# Mutating a minibinder against a bacterial CoA-binding protein

Target, a bacterial CoA-binding protein: MDTGNLTQSELIKIIRESRSIAVVGLSANPNRDSFLVAAYLQRVGYRIIPVNPFVAEVLGEKAYPTLKEIPPNIPIDIVDVFRRSEEVPQIVQEAVSLKNPPRLIWLQLGADNKEAAEYSRNNGIPLVMHACLRVEHARLMKGEQLE

Starting binder: LRELLDDNPADGLGNAASILADPEKRKSPANQAILRNLRRYIEENADRLDRFLSELEQEPPEVQQEFDQMFQGNLGVFRRYAREVIREERRRRQ

Structure prediction before any mutation:
């Protein structure tokens, strides 16, 4: 897991305080990792905002074709990305450019992009890669229960 | 060849192609929005999609059938629609 300069306590704080996650590349196919991870996050209490131009809804939530087409009155705390590494730079640039940028960008396995990670971090948005948000949420929040 | 299409969720393009192929599906406002998004995607990726369609036509039949299955049997409908959109987009840029 690559967190850059983000500490584990800062990461836990963001995950605990966040209420909404925009999932870029969220598939409506329940056999896809993007669906399974989003379903877990919804089950544990996050609002899921699907980002996929070719579906109307996923997990009972309206889908938006891009991050910037999400209405500004809908907060986006975390952007969780399930796209190929070659597509990640434009997604990260879009996320950074939102009127209300996310607190955290998460690049799922297969979406790793070092240049996009540096861009996001240089623009003040922490970015995690080389990890699955579902796996790390389960691990980190189990530890938080003791506090 | 697959590289040229990897810019998209394969499941999403298959869904959009099924809407193109079915007049009853096209009556839904949600599906009309999906088709507007498909048109925008084709316009923004015109050169890449034109290359994909041309290269696919040169492939053996079994490869074309694999992609047709990805498009839920609607590759022909998708190809015709995409080529019309690409032609229109190129005229607008001239």
């Amino acid at each position: 897991m690559d967190t850059g300069n983000l500490t584990q306590s800062e990461l836990i704080k963001i995950i605990r305080e966040s209420r909404s996650i925009a999932v870029v590349g969220l598939s409506a196919n329940p056999n896809r990792d993007s669906f399974l991870v989003a379903a877990y996050l919804q089950r544990v209490g996050y609002r899921i905002i699907p980002v996929n131009p070719f579906v109307a809804e996923v997990l009972g939530e309206k889908a938006y074709p891009t991050l910037k087409e999400i209405p500004p009155n809908i907060p986006i705390d975390i952007v969780d990305v399930f796209r190929r590494s070659e597509e990640v730079p434009q997604i990260v640039q879009e996320a950074v450019s939102l009127k209300n940028p996310p607190r955290l960008i998460w690049l799922q396995l297969g979406a790793d992009n070092k240049e996009a990670a540096e861009y996001s971090r240089n623009n003040g948005i922490p970015l995690v890669m080389h990890a699955c948000l579902r796996v790390e949420h389960a691990r980190l929040m189990k530890g938080e229960q003791l506090e | 060849l697959r590289e040229l299409l990897d810019d998209n969720p394969a499941d999403g393009l298959g869904n959009a192609a099924s809407i193109l192929a079915d007049p009853e599906k096209r009556k839904s406002p949600a599906n009309q929005a999906i088709l507007r998004n498909l048109r925008r995607y084709i316009e923004e990726n015109a050169d890449r999609l034109d290359r994909f369609l041309s290269e696919l036509e040169q492939e053996p039949p079994e490869v074309q059938q694999e992609f047709d299955q990805m498009f839920q049997g609607n590759l022909g409908v998708f190809r015709r629609y995409a080529r019309e959109v690409i032609r229109e987009e190129r005229r607008r840029r001239q």

All structures and outcomes described here are computed predictions, not laboratory measurements.

## N8V

The starting binder is the first reference, meaning the best design so far. Its N8, in helix 1, has no stable target contact. What does a nonpolar valine do here?

Result: The variant scores about level with the reference and is not kept. V8 rests against target G25 and binder P9 meets target F54, but these added contacts bring no clear benefit.

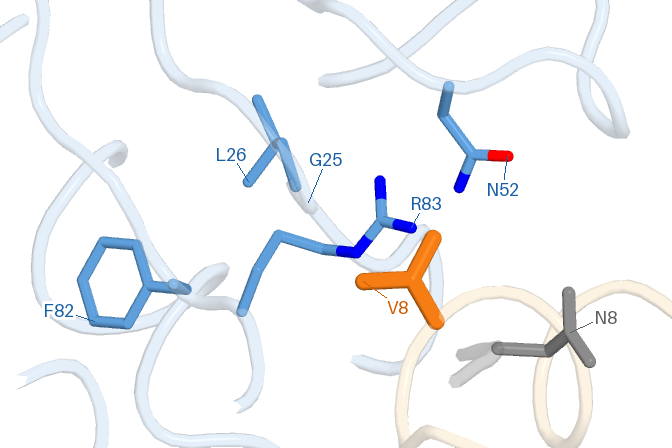
N8V near target G25, N52 and R83, with the old binder overlaid on the new pose, the old side chain gray, the new one orange and target residues blue. Only one of the repeated predictions is pictured each time, with dashes for its possible hydrogen bonds; a bond that most other predictions lack is treated as absent in the text.

## D7T and G12W

In binder helix 1, D7 grazes target R83 and G12 grazes target F54. How do a neutral threonine and a bulky tryptophan compare?

Result: The modelled interaction is essentially as strong as before, and the reference stays. W12 lies against target G25, N52, F54 and R83, while T7 has no lasting contact. The mutations may each be neutral, or they may cancel.

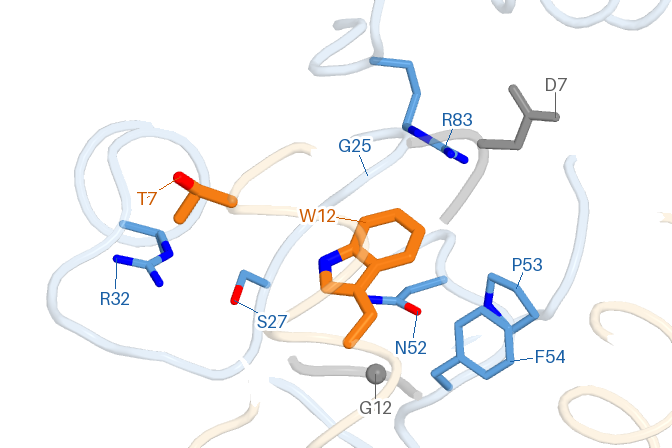
G12W and D7T with target G25, R32, N52, F54 and R83.

## E3N and N37H

Binder loop residue E3 lightly touches target R84. N37, in binder helix 3, sits against target P53 and hydrogen-bonds to its backbone. What follows from asparagine and histidine in their places?

Result: The variant scores below the reference, and its placement on the target is uncertain. Histidine's ring may not reproduce the hydrogen-bond geometry of N37, although E3N could also contribute.

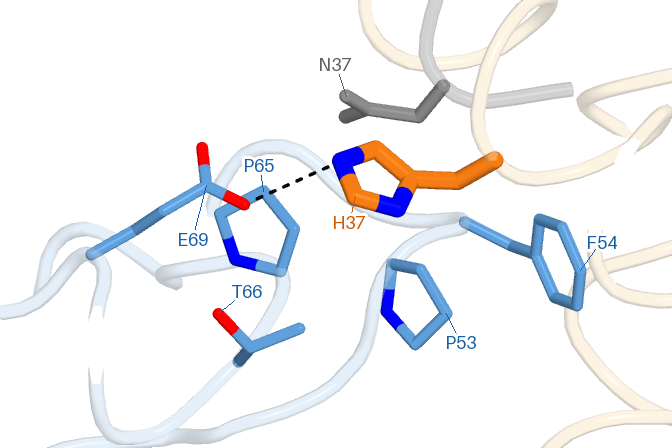
N37H with target P53, F54, P65 and E69.

## L13Y and L38Y

Binder L13 in helix 1 and L38 in helix 3 both lean on target F54. What happens when tyrosines face that aromatic ring instead?

Result: The pair is predicted to weaken binding, and no reliable pose emerges. Larger side chains with polar tips may crowd F54, but their separate effects are unknown.

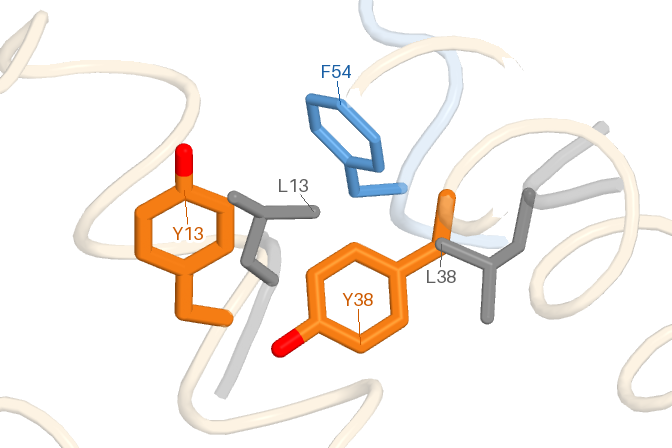
L38Y and L13Y with target F54.

## I34E

I34, in binder helix 3, nestles against target F54 and V55. How does the binder fare with glutamate there?

Result: The variant is far inferior by the score and cannot be placed with confidence. This single mutation points directly to position 34: a charged group probably pays too much to shed its water beside two nonpolar side chains.

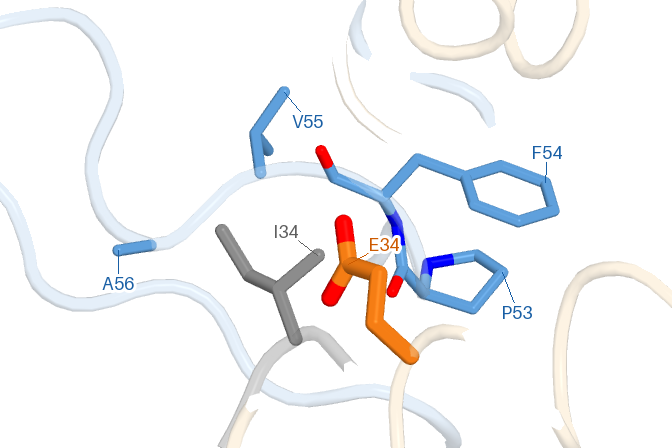
I34E with target P53, F54, V55 and A56.

## L13W and N37Y

Binder L13 contacts target F54, while binder N37 hydrogen-bonds to the backbone of target P53. What do large aromatic rings do at these positions?

Result: The variant falls far below the reference in score, with no dependable pose. Tyrosine lacks the short amide that reaches the backbone, and tryptophan may be too big beside F54. Either could account for the drop.

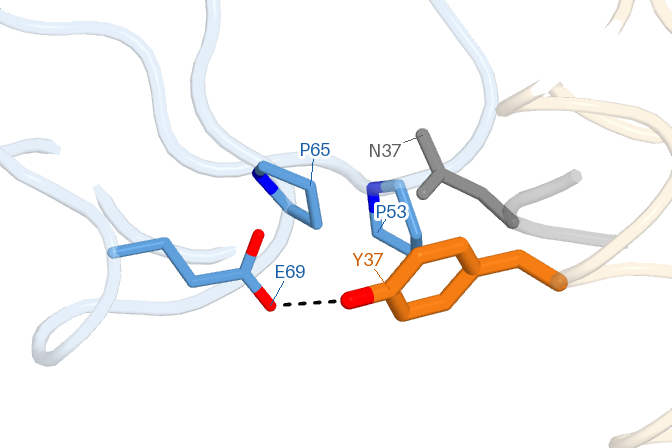
N37Y with target P53, P65 and E69.

## L38Q

Binder L38 is among the nonpolar residues surrounding target F54. Does a polar, uncharged glutamine change the prediction?

Result: The score hardly moves, and the reference keeps its leucine. Q38 only brushes F54, which suggests that close packing from this position is dispensable.

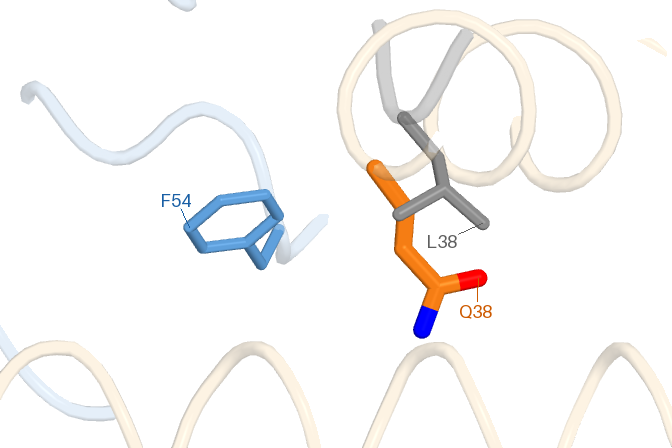
L38Q with target F54.

## D6S and I34M

Binder loop residue D6 skims target R84 and E87, and binder I34 presses on target F54 and V55. What comes of a small serine and a flexible methionine?

Result: Predicted binding weakens sharply, and the pose is unresolved. Given I34E, a plausible reading is that position 34 needs isoleucine's branched shape as well as its nonpolar character. This variant alone cannot exclude an effect of D6S.

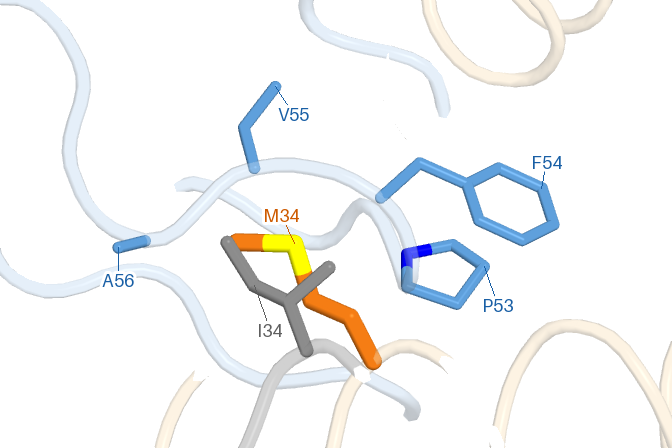
I34M with target P53, F54, V55 and A56.

## E3Y and D11N

Binder E3 has only a glancing contact with target R84. D11, in binder helix 1, hydrogen-bonds to target S27 and lies against target R32, forming a salt bridge. What is the effect of replacing both acids with neutral residues?

Result: The modelled interaction gets weaker. The binder shifts, Y3 finds no stable partner, and N11 makes just a hydrogen bond to R32. An amide cannot form a salt bridge, a likely cause, though E3Y is not tested separately.

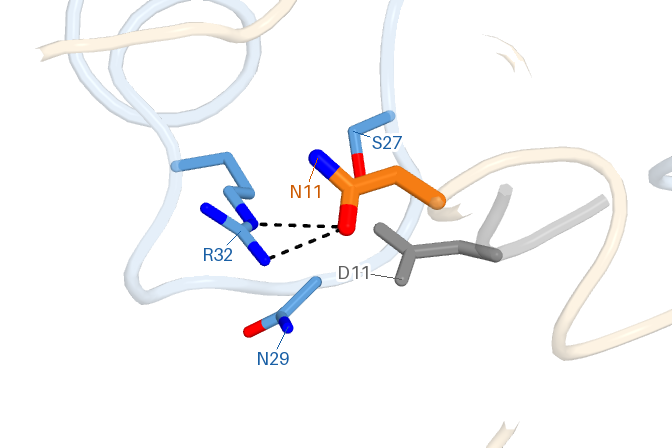
D11N with target S27, N29 and R32.

## L5F and D6S

In the binder loop before helix 1, L5 has no consistent target contact, and D6 lightly meets target R84 and E87. How do phenylalanine and serine perform together?

Result: The modelled interface improves, and this variant becomes the reference. S6 hydrogen-bonds to R84, F5 grazes target R32, and binder P9 settles against target P53, F54 and R83.

Serine may help by offering a hydrogen bond without a negative charge near E87, but the credit belongs to the pair. Its presence here also makes I34M the likelier cause of the earlier loss.

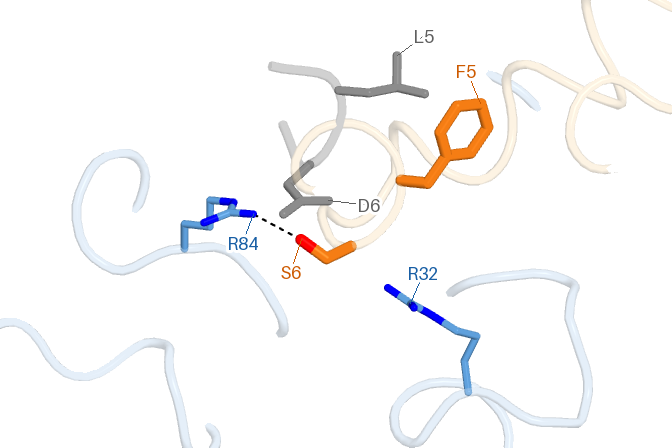
D6S and L5F with target R32 and R84, the old binder overlaid on the new pose.

## P9Q

In the new reference, P9 of binder helix 1 touches target N52, P53, F54 and R83. What happens when its rigid ring gives way to glutamine?

Result: The mutation is predicted to strengthen binding and is carried forward. Q9 hydrogen-bonds to target E87, and the backbone of binder L4 to target R84. Binder D7 leaves R84 and the like-charged E87 to lie against target R32 in a salt bridge. Removing proline may free the backbone to pair these polar groups more favorably.

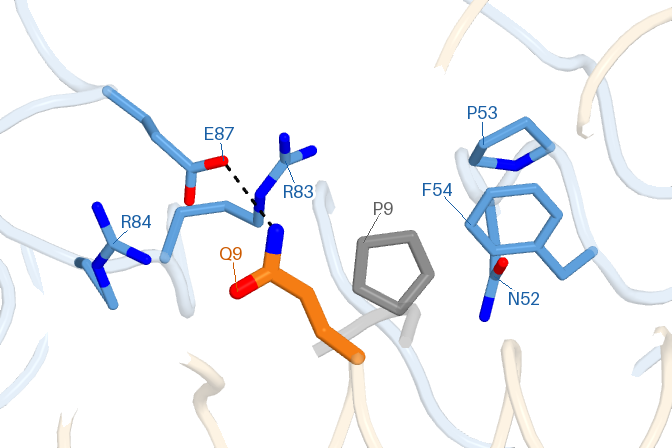
P9Q with target N52, P53, F54, R83, R84 and E87.

## L13G and L38F

Binder L13 and L38 both contact target F54. What if one loses its side chain while the other gains a ring?

Result: The modelled interface deteriorates greatly. F38 still meets F54, but G13 does not. Binder S6 gains packing against target R84, while binder L4 loses its bond to R84 and binder N8 loses contacts it has acquired with target G25 and S27. Glycine probably leaves a gap and loosens helix 1, though F38 may share the responsibility.

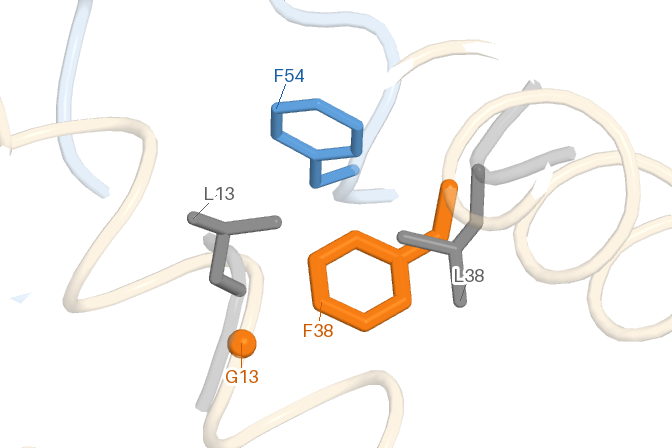
L38F and L13G with target F54.

## A10V and Y41F

A10, in binder helix 1, has no regular target partner, while Y41 in helix 3 rests on target F54. What comes of enlarging the first and removing the hydroxyl from the second?

Result: The variant is superior by the score and becomes the reference. F41 keeps the F54 contact, and V10 still lacks a partner. The backbone of binder E3 now hydrogen-bonds to target R84, binder R48 forms a salt bridge with target E87, and binder N8 lets go of target G25. A less polar ring may suit F54, but the gain could be indirect and come from either mutation.

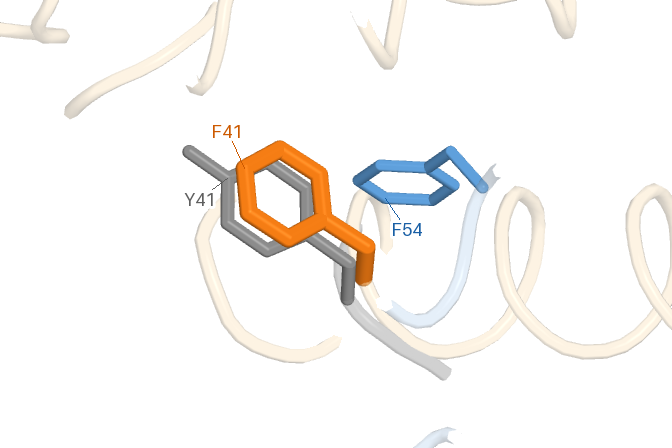
Y41F with target F54.

## L4V and D11Q

Binder L4 bonds through its backbone to target R84, and binder D11 engages target S27 and R32. How do a branched valine and a neutral glutamine compare?

Result: The variant scores far below the reference and has no trustworthy pose. As with D11N, losing the charge that faces R32 is a likely cause, although valine might also distort the loop.

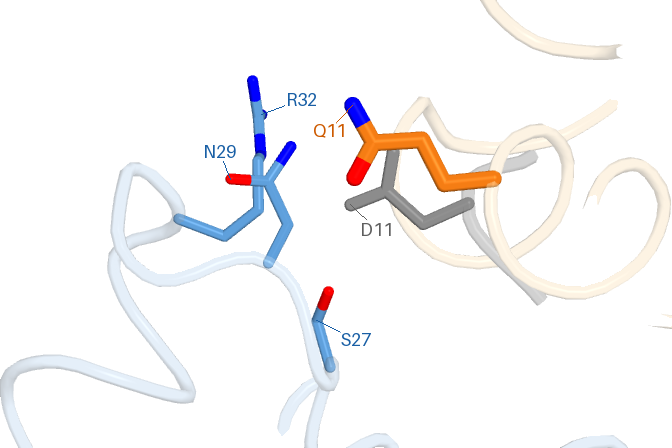
D11Q with target S27, N29 and R32.

## N15Q and R48P

N15, in binder helix 1, hydrogen-bonds to the backbone of target F54. Binder R48, in helix 3, pairs with target E87 but lies near the like-charged target R84. What do a longer amide and a proline do?

Result: The modelled interaction gets much weaker. Q15 merely skims target A28, F54 and V55, and P48 has no stable contact, though binder N8 regains its hydrogen bond to the backbone of target G25. The lost bond to F54, the lost salt bridge and proline's disruption of a helix could all contribute.

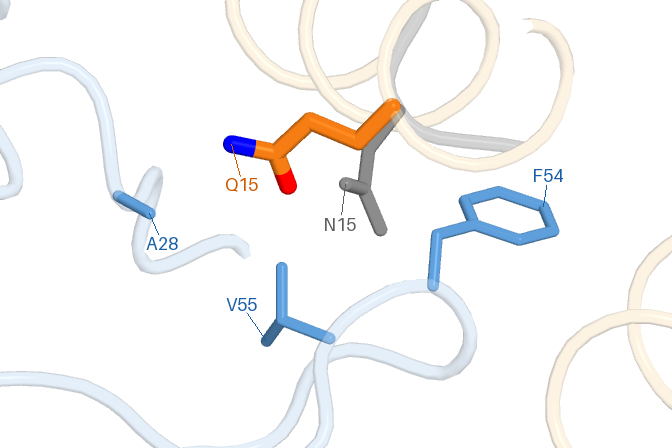
N15Q with target A28, F54 and V55.

## What this target wants from a binder

The best design carries L5F, D6S, P9Q, A10V and Y41F. It scores far above the start, and its interface is predicted with confidence.

Final binder: LRELFSDNQVDGLGNAASILADPEKRKSPANQAILRNLRRFIEENADRLDRFLSELEQEPPEVQQEFDQMFQGNLGVFRRYAREVIREERRRRQ

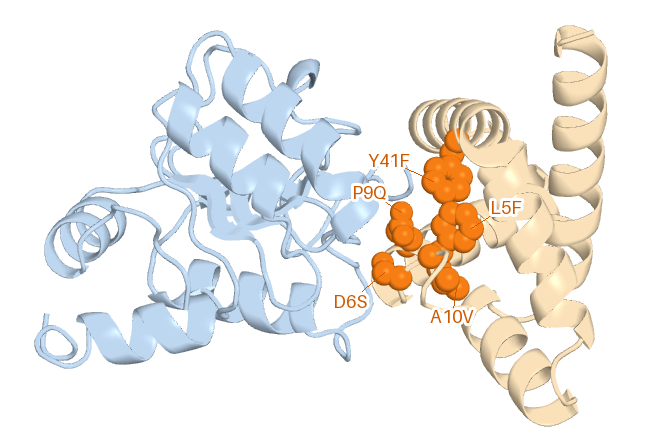
The final complex, with the target pale blue, the binder pale orange and side chains that differ from the start as orange spheres.

The predictions favor a nonpolar cradle for target F54, built from binder L13, I34, L38 and F41. The clearest evidence is at position 34, where glutamate alone is very costly, and position 38, which tolerates glutamine. Every variant replacing L13 scores lower, though each includes another mutation.

Around that cradle, they favor short amides at binder N15 and N37 to reach the backbone of target F54 and P53, and acids at binder D7 and D11 to face target R32. Binder Q9 and R48 supply a hydrogen bond and a positive charge for target E87, while the backbone of binder E3 and L4 meets target R84.

They disfavor a negative charge at binder position 34 and, on the less direct evidence of paired mutations, methionine at 34, glycine or large rings at 13, a neutral residue at 11, larger side chains at 15 and 37, and proline at 48. Extra contact alone, as with N8V, does not ensure stronger predicted binding.